# Mutating a minibinder against a bacterial peroxiredoxin

Target, a bacterial peroxiredoxin: MSHHQSLREVMEDFQAKRVATMDPNALKISAGQRSHLIETKNKADFVKAGDLVPDFVLEEVGGARLTRDSLLASGPLVMIFFRFAGCPVCNVALPYYDRELAPTLAELGVGLIAISPQVPERLVEIKEKHGFSFPVATDRDNRLSRYLGILYSYDEPSRQAAIANGKPIGEVTGTGTWELPMPAIVIVDRNCKVIFSDVSPDWMIRTEPESVLAAVRGLLTETERAPA

Starting binder, 92 residues: MSPLEIVEAFIEEYFSDPEEGLWYLYVKFKLGPLNEEEKELIKALIEVWEDPELRQEVKDFMEERGLDAEVFFKVLKELFKDDLEDYLKELQ

The site centres on a target helix bearing Phe14, Lys17, Arg18, Ala20 and Thr21, with target Arg99, Lys129 and Lys167 also within reach. The binder meets it mainly through helices 2 and 5. All structures and binding outcomes here are computer predictions, not measurements. Each mutant is compared with its parent, the best design up to that point.

## Glu20Asn and Trp23Phe

In binder helix 2, Glu20 grazes target Gly86, and Trp23 lies against target Phe14, Lys17 and Arg18. What do Glu20Asn and Trp23Phe do?

Prediction: The mutant ranks lower and has no reliable placement. Phenylalanine may cover too little of this patch, though Asn20 could also be responsible.

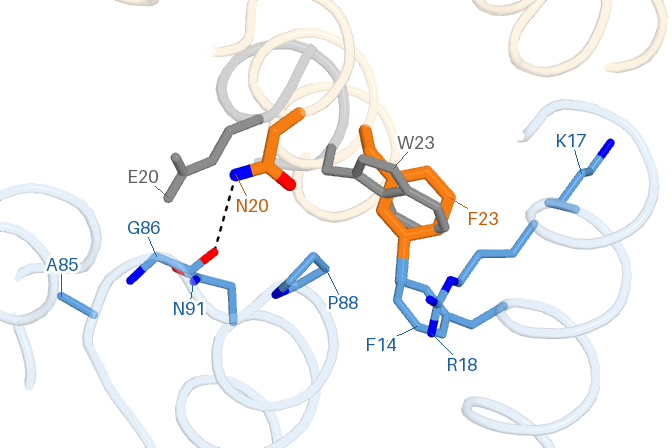
Trp23Phe and Glu20Asn near target Phe14, Lys17, Arg18 and Gly86, with old side chains gray, new ones orange and target residues blue. In every panel, a dashed line is a polar contact in that particular model; the text follows the consensus of the predictions, so the two can differ.

## Ala9Glu and Tyr26Trp

Binder Ala9, in helix 1, has no steady target contact, while Tyr26, in helix 2, touches target Phe14 and Lys17. How do Ala9Glu and Tyr26Trp fare?

Prediction: Predicted affinity rises sharply, making this the parent. Trp26 keeps both partners and adds target Asp13, while Glu9 stays off the interface. The broader ring probably explains the gain, although it is not tested alone.

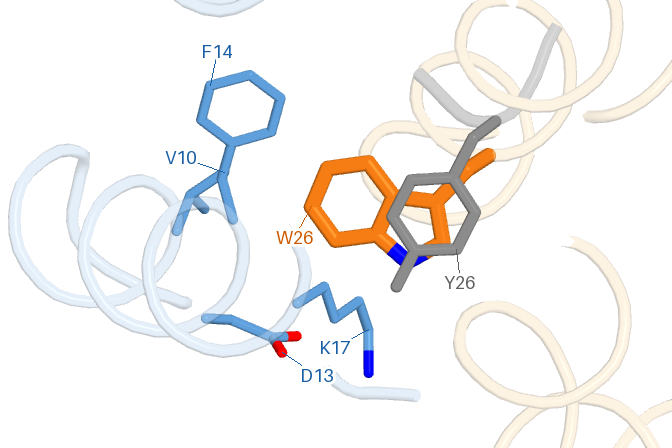
Tyr26Trp beside target Val10, Asp13, Phe14 and Lys17.

## Tyr24Lys and Glu78Met

Binder Tyr24 rests on target Lys129 and His130 and hydrogen-bonds to the Lys129 backbone. Binder Glu78, in helix 5, meets target Lys17, Ala20 and Thr21. What follows from Tyr24Lys and Glu78Met?

Prediction: The mutant ranks far lower. Lys24 loses the hydrogen bond and His130, and Met78 loses Ala20. Both mutations also make the charge less favorable beside a target lysine, which may add to the cost.

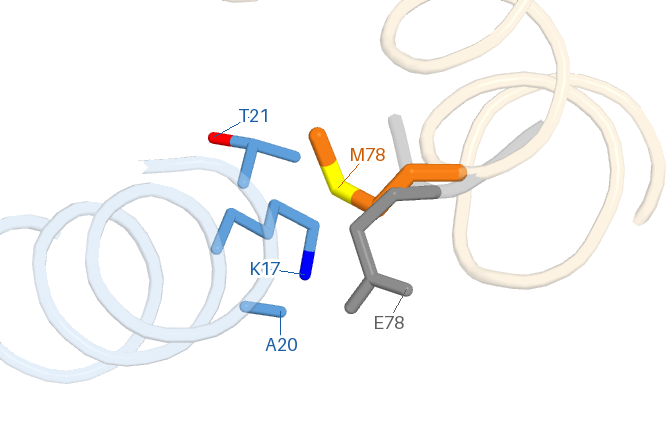
Glu78Met beside target Lys17, Ala20 and Thr21.

## Trp23Gln and Trp26Glu

Binder Trp23 and Trp26 both contact target Phe14 and Lys17, reaching Arg18 and Asp13 respectively. What happens with Trp23Gln and Trp26Glu?

Prediction: Predicted affinity falls steeply, and the binding position becomes uncertain. Polar side chains likely cannot replace the rings around Phe14, and Glu26 could repel Asp13.

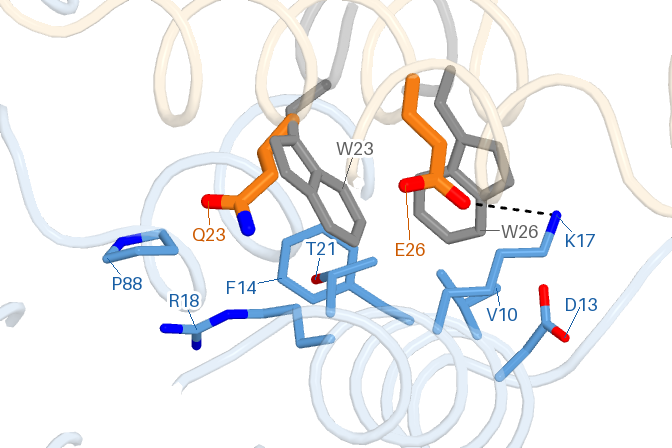
Trp23Gln and Trp26Glu near target Asp13, Phe14, Lys17 and Arg18.

## Leu31Tyr and Leu67Phe

Binder Leu31, ending helix 2, touches target Pro95, Tyr96 and Arg99, with a backbone hydrogen bond to Arg99. Binder Leu67 is in a loop off the interface. What about Leu31Tyr with Leu67Phe?

Prediction: This pair ranks much lower, without a dependable docked structure. Tyrosine may fit leucine's space poorly, or Phe67 may disturb the binder's fold.

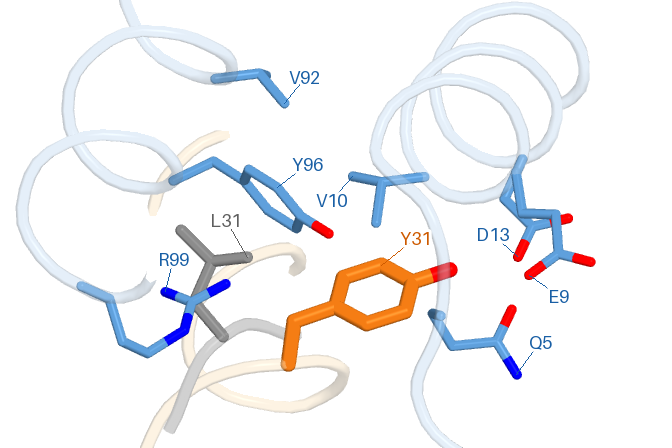
Leu31Tyr near target Val10, Val92, Tyr96 and Arg99.

## Leu79Phe and Tyr87Ile

Binder Leu79, in helix 5, contacts target Lys17, while Tyr87, in helix 6, has no lasting target partner. How do Leu79Phe and Tyr87Ile compare?

Prediction: The mutant ranks higher and becomes the parent. Phe79 spans target Phe14, Lys17 and Arg18, while Ile87 remains away from the target. An aromatic ring plausibly suits both Phe14 and the long carbon chains of the basic residues, though Ile87 may help indirectly.

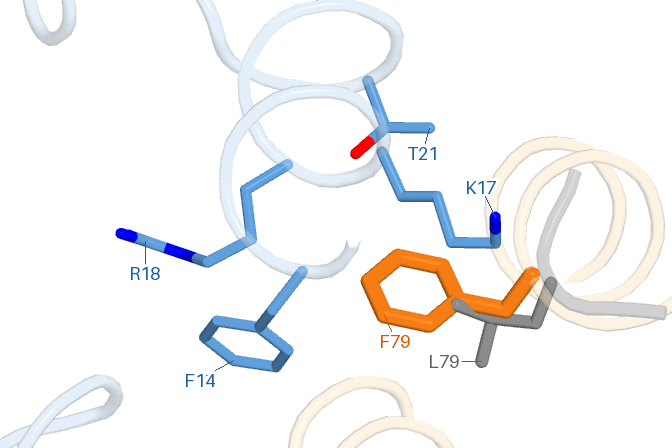
Leu79Phe beside target Phe14, Lys17, Arg18 and Thr21.

## Val27Met and Pro33Phe

Binder Val27, in helix 2, touches target Val92 and Pro95. Pro33, in the following loop, makes no steady contact. What comes of Val27Met and Pro33Phe?

Prediction: Predicted affinity rises, and both mutations enter the parent. The binder shifts, with Met27 reaching target Val10, Met11, Phe14, Val89 and Val92, and Phe33 covering target Val92, Pro95, Tyr96 and Arg99. Together they appear to bury more nonpolar surface, outweighing a lost salt bridge between binder Lys30 and target Asp13.

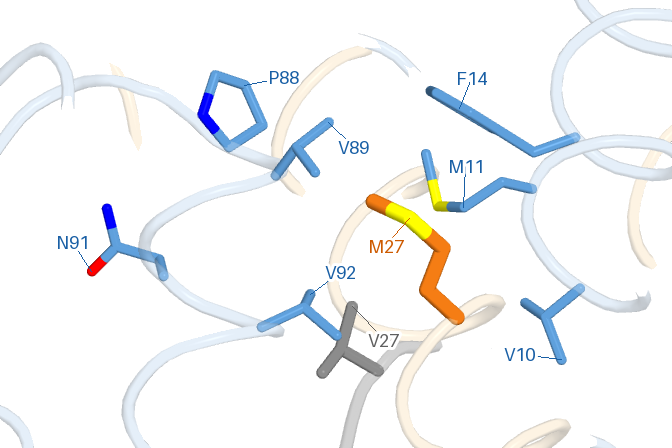
Val27Met among target Val10, Met11, Phe14, Val89 and Val92.

## Phe33Leu and Ala69Pro

Binder Phe33 covers target Val92, Pro95, Tyr96 and Arg99, while Ala69, in helix 5, is off the interface. What do Phe33Leu and Ala69Pro change?

Prediction: The ranking hardly moves, so the parent stays. Leu33 keeps all those partners except Val92, suggesting that a ring is optional here. Pro69 makes no steady contact.

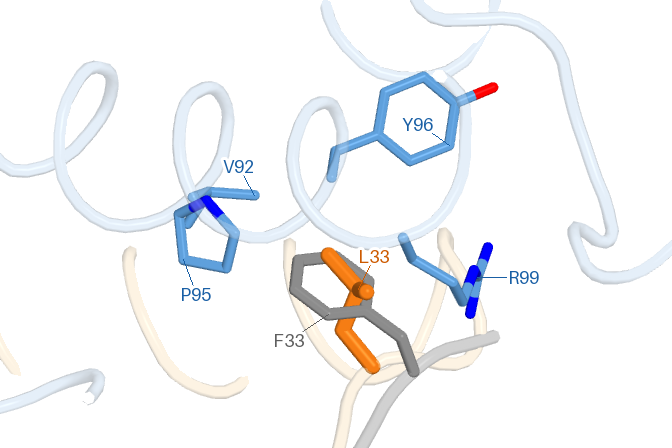
Phe33Leu beside target Val92, Pro95, Tyr96 and Arg99.

## Glu13Asn and Lys77Tyr

Neither binder Glu13, in helix 1, nor Lys77, in helix 5, steadily touches the target. How does Glu13Asn with Lys77Tyr rank?

Prediction: It ranks far lower. The new residues also miss the target. Elsewhere, binder Trp23, Met27 and Lys28 lose target Pro88, Val89 and Val92 respectively, but the contacts do not reveal why.

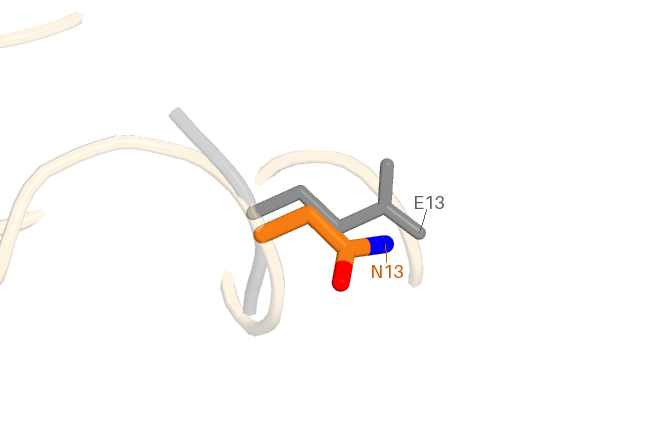
Glu13Asn, with the old binder laid onto the new pose and no target residue close enough to draw.

## Trp26Phe and Phe33Pro

Binder Trp26 now spans target Val10, Asp13, Phe14 and Lys17, and Phe33 covers the patch around target Tyr96. What is the effect of Trp26Phe and Phe33Pro?

Prediction: Predicted affinity drops heavily, with no trustworthy binding arrangement. Earlier parents dock with Pro33, so the smaller ring at 26, or the combined loss of surface, may be responsible.

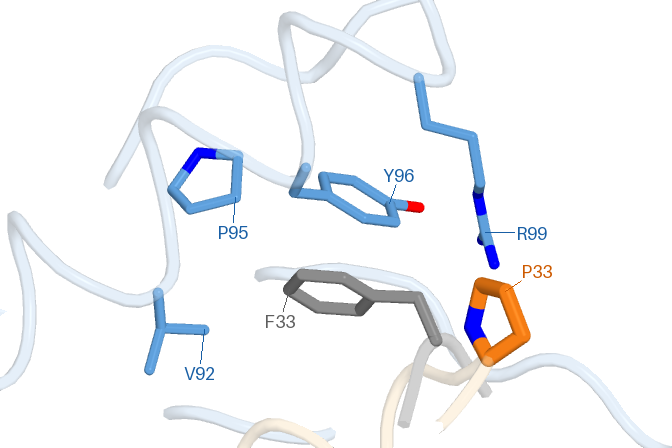
Phe33Pro, with the mutant laid onto the parent's pose, near target Val92, Pro95, Tyr96 and Arg99.

## Glu38Asp and Glu90Val

Binder Glu38, in helix 3, and Glu90, in helix 6, both lie off the interface. What do Glu38Asp and Glu90Val bring?

Prediction: The mutant ranks much lower. Neither new residue reaches the target, yet binder Glu20 and Trp23 lose target Pro88, and binder Met27 loses target Val89. The cause is presumably indirect.

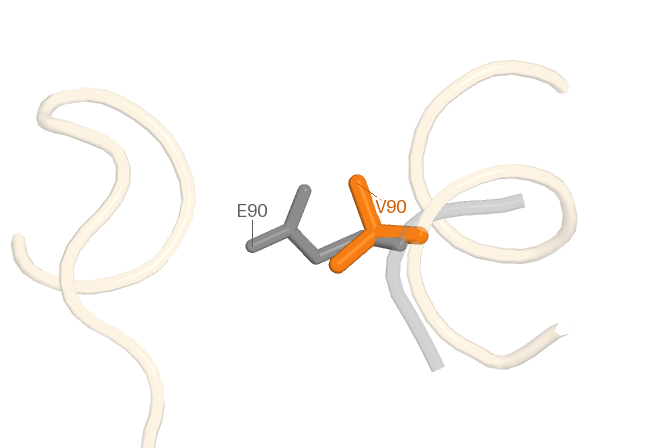
Glu90Val, with no target residue close enough to draw.

## Lys28Ala and Phe33Leu

Binder Lys28, in helix 2, leans on target Val92, which binder Phe33 also touches. How do Lys28Ala and Phe33Leu fare?

Prediction: Predicted affinity is essentially unchanged, and the parent remains. Ala28 only brushes Val92, while Leu33 keeps the phenylalanine's partners. The lysine's contact seems dispensable.

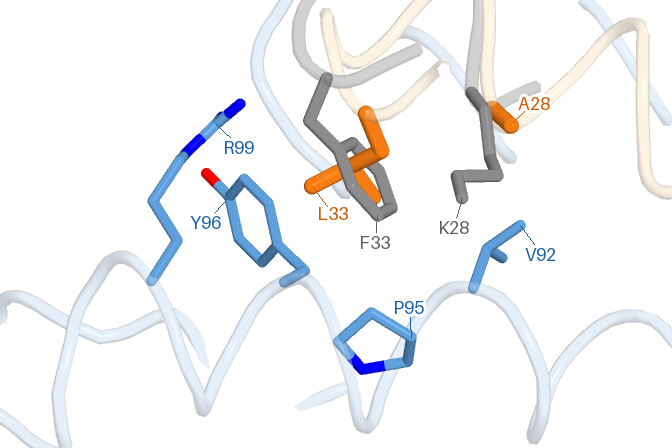
Phe33Leu and Lys28Ala near target Val92, Pro95, Tyr96 and Arg99.

## Glu38Asp and Glu63Arg

Like binder Glu38, Glu63 in helix 4 has no steady target partner. What results from Glu38Asp with Glu63Arg?

Prediction: The ranking falls a long way. Both positions stay off the target, while binder Trp23 loses target Arg18 and Pro88, and binder Met27 loses target Val89. Suspicion falls on the recurring Asp38, perhaps because aspartate suits helices less well than glutamate.

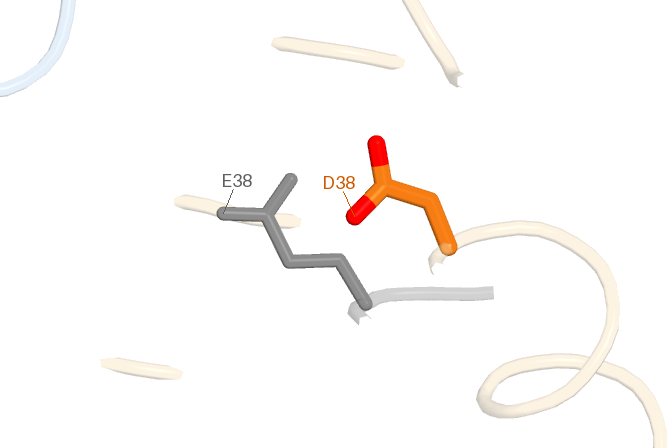
Glu38Asp, with no target residue close enough to draw.

## Phe33Leu and Glu90Val

Binder Phe33 sits on the patch around target Tyr96, and binder Glu90 is away from the interface. Where does Phe33Leu with Glu90Val rank?

Prediction: It ranks about level, leaving the parent in place. Leu33 holds target Pro95, Tyr96 and Arg99. Val90 makes no steady contact and appears tolerated, further implicating Asp38 in the earlier losses.

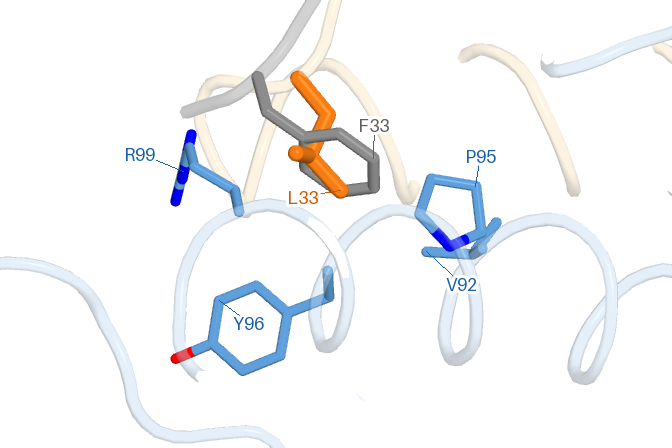
Phe33Leu next to target Val92, Pro95, Tyr96 and Arg99.

## Met27Asp and Leu31Glu

Binder Met27 nestles among target Val10, Met11, Phe14, Val89 and Val92. Binder Leu31 meets target Leu7, Val10 and Tyr96, and its backbone bonds to target Arg99. What do Met27Asp and Leu31Glu do?

Prediction: Predicted affinity falls sharply, and no convincing complex emerges. Burying carboxylates against such nonpolar surface is probably too costly.

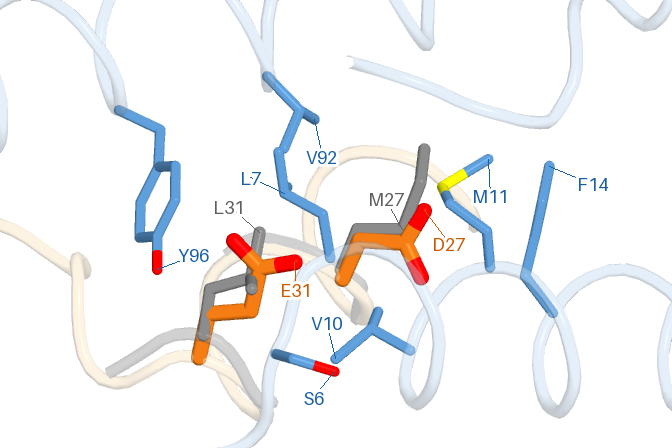
Met27Asp and Leu31Glu, with the mutant laid onto the parent's pose, near target Leu7, Val10, Met11, Phe14, Val92 and Tyr96.

## What this target wants from a binder

The best design carries Ala9Glu, Tyr26Trp, Val27Met, Pro33Phe, Leu79Phe and Tyr87Ile. It ranks far higher than the start, with a confidently predicted interface.

Final binder: MSPLEIVEEFIEEYFSDPEEGLWYLWMKFKLGFLNEEEKELIKALIEVWEDPELRQEVKDFMEERGLDAEVFFKVLKEFFKDDLEDILKELQ

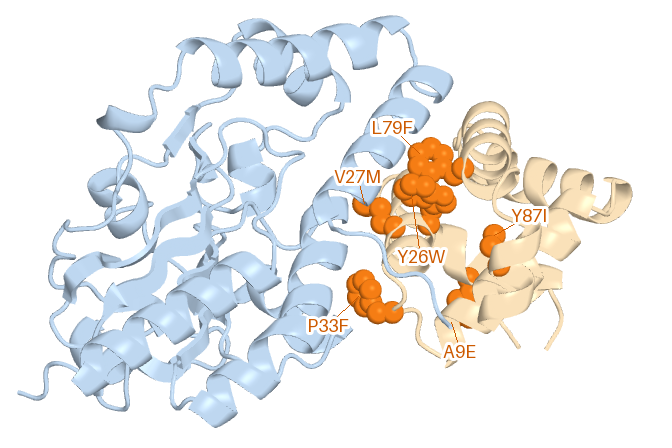
The final complex, with the target pale blue, the binder pale orange and side chains that differ from the start as orange spheres.

Although mutations come in pairs, the predictions favor large aromatics around target Phe14 and Lys17: binder Trp23, Trp26 and Phe79. They favor binder Met27 and Leu31 on the nonpolar surface around target Val10, and either phenylalanine or leucine at binder position 33, against target Pro95 and Tyr96. At the rim, they support keeping binder Tyr24 by target His130 and binder Glu78 by target Lys17.

The predictions disfavor smaller or polar replacements for the tryptophans, acids at binder positions 27 and 31, and possibly tyrosine at 31. Positions off the interface also need care, since both mutants with binder Glu38Asp, and the Glu13Asn and Lys77Tyr pair, rank far lower.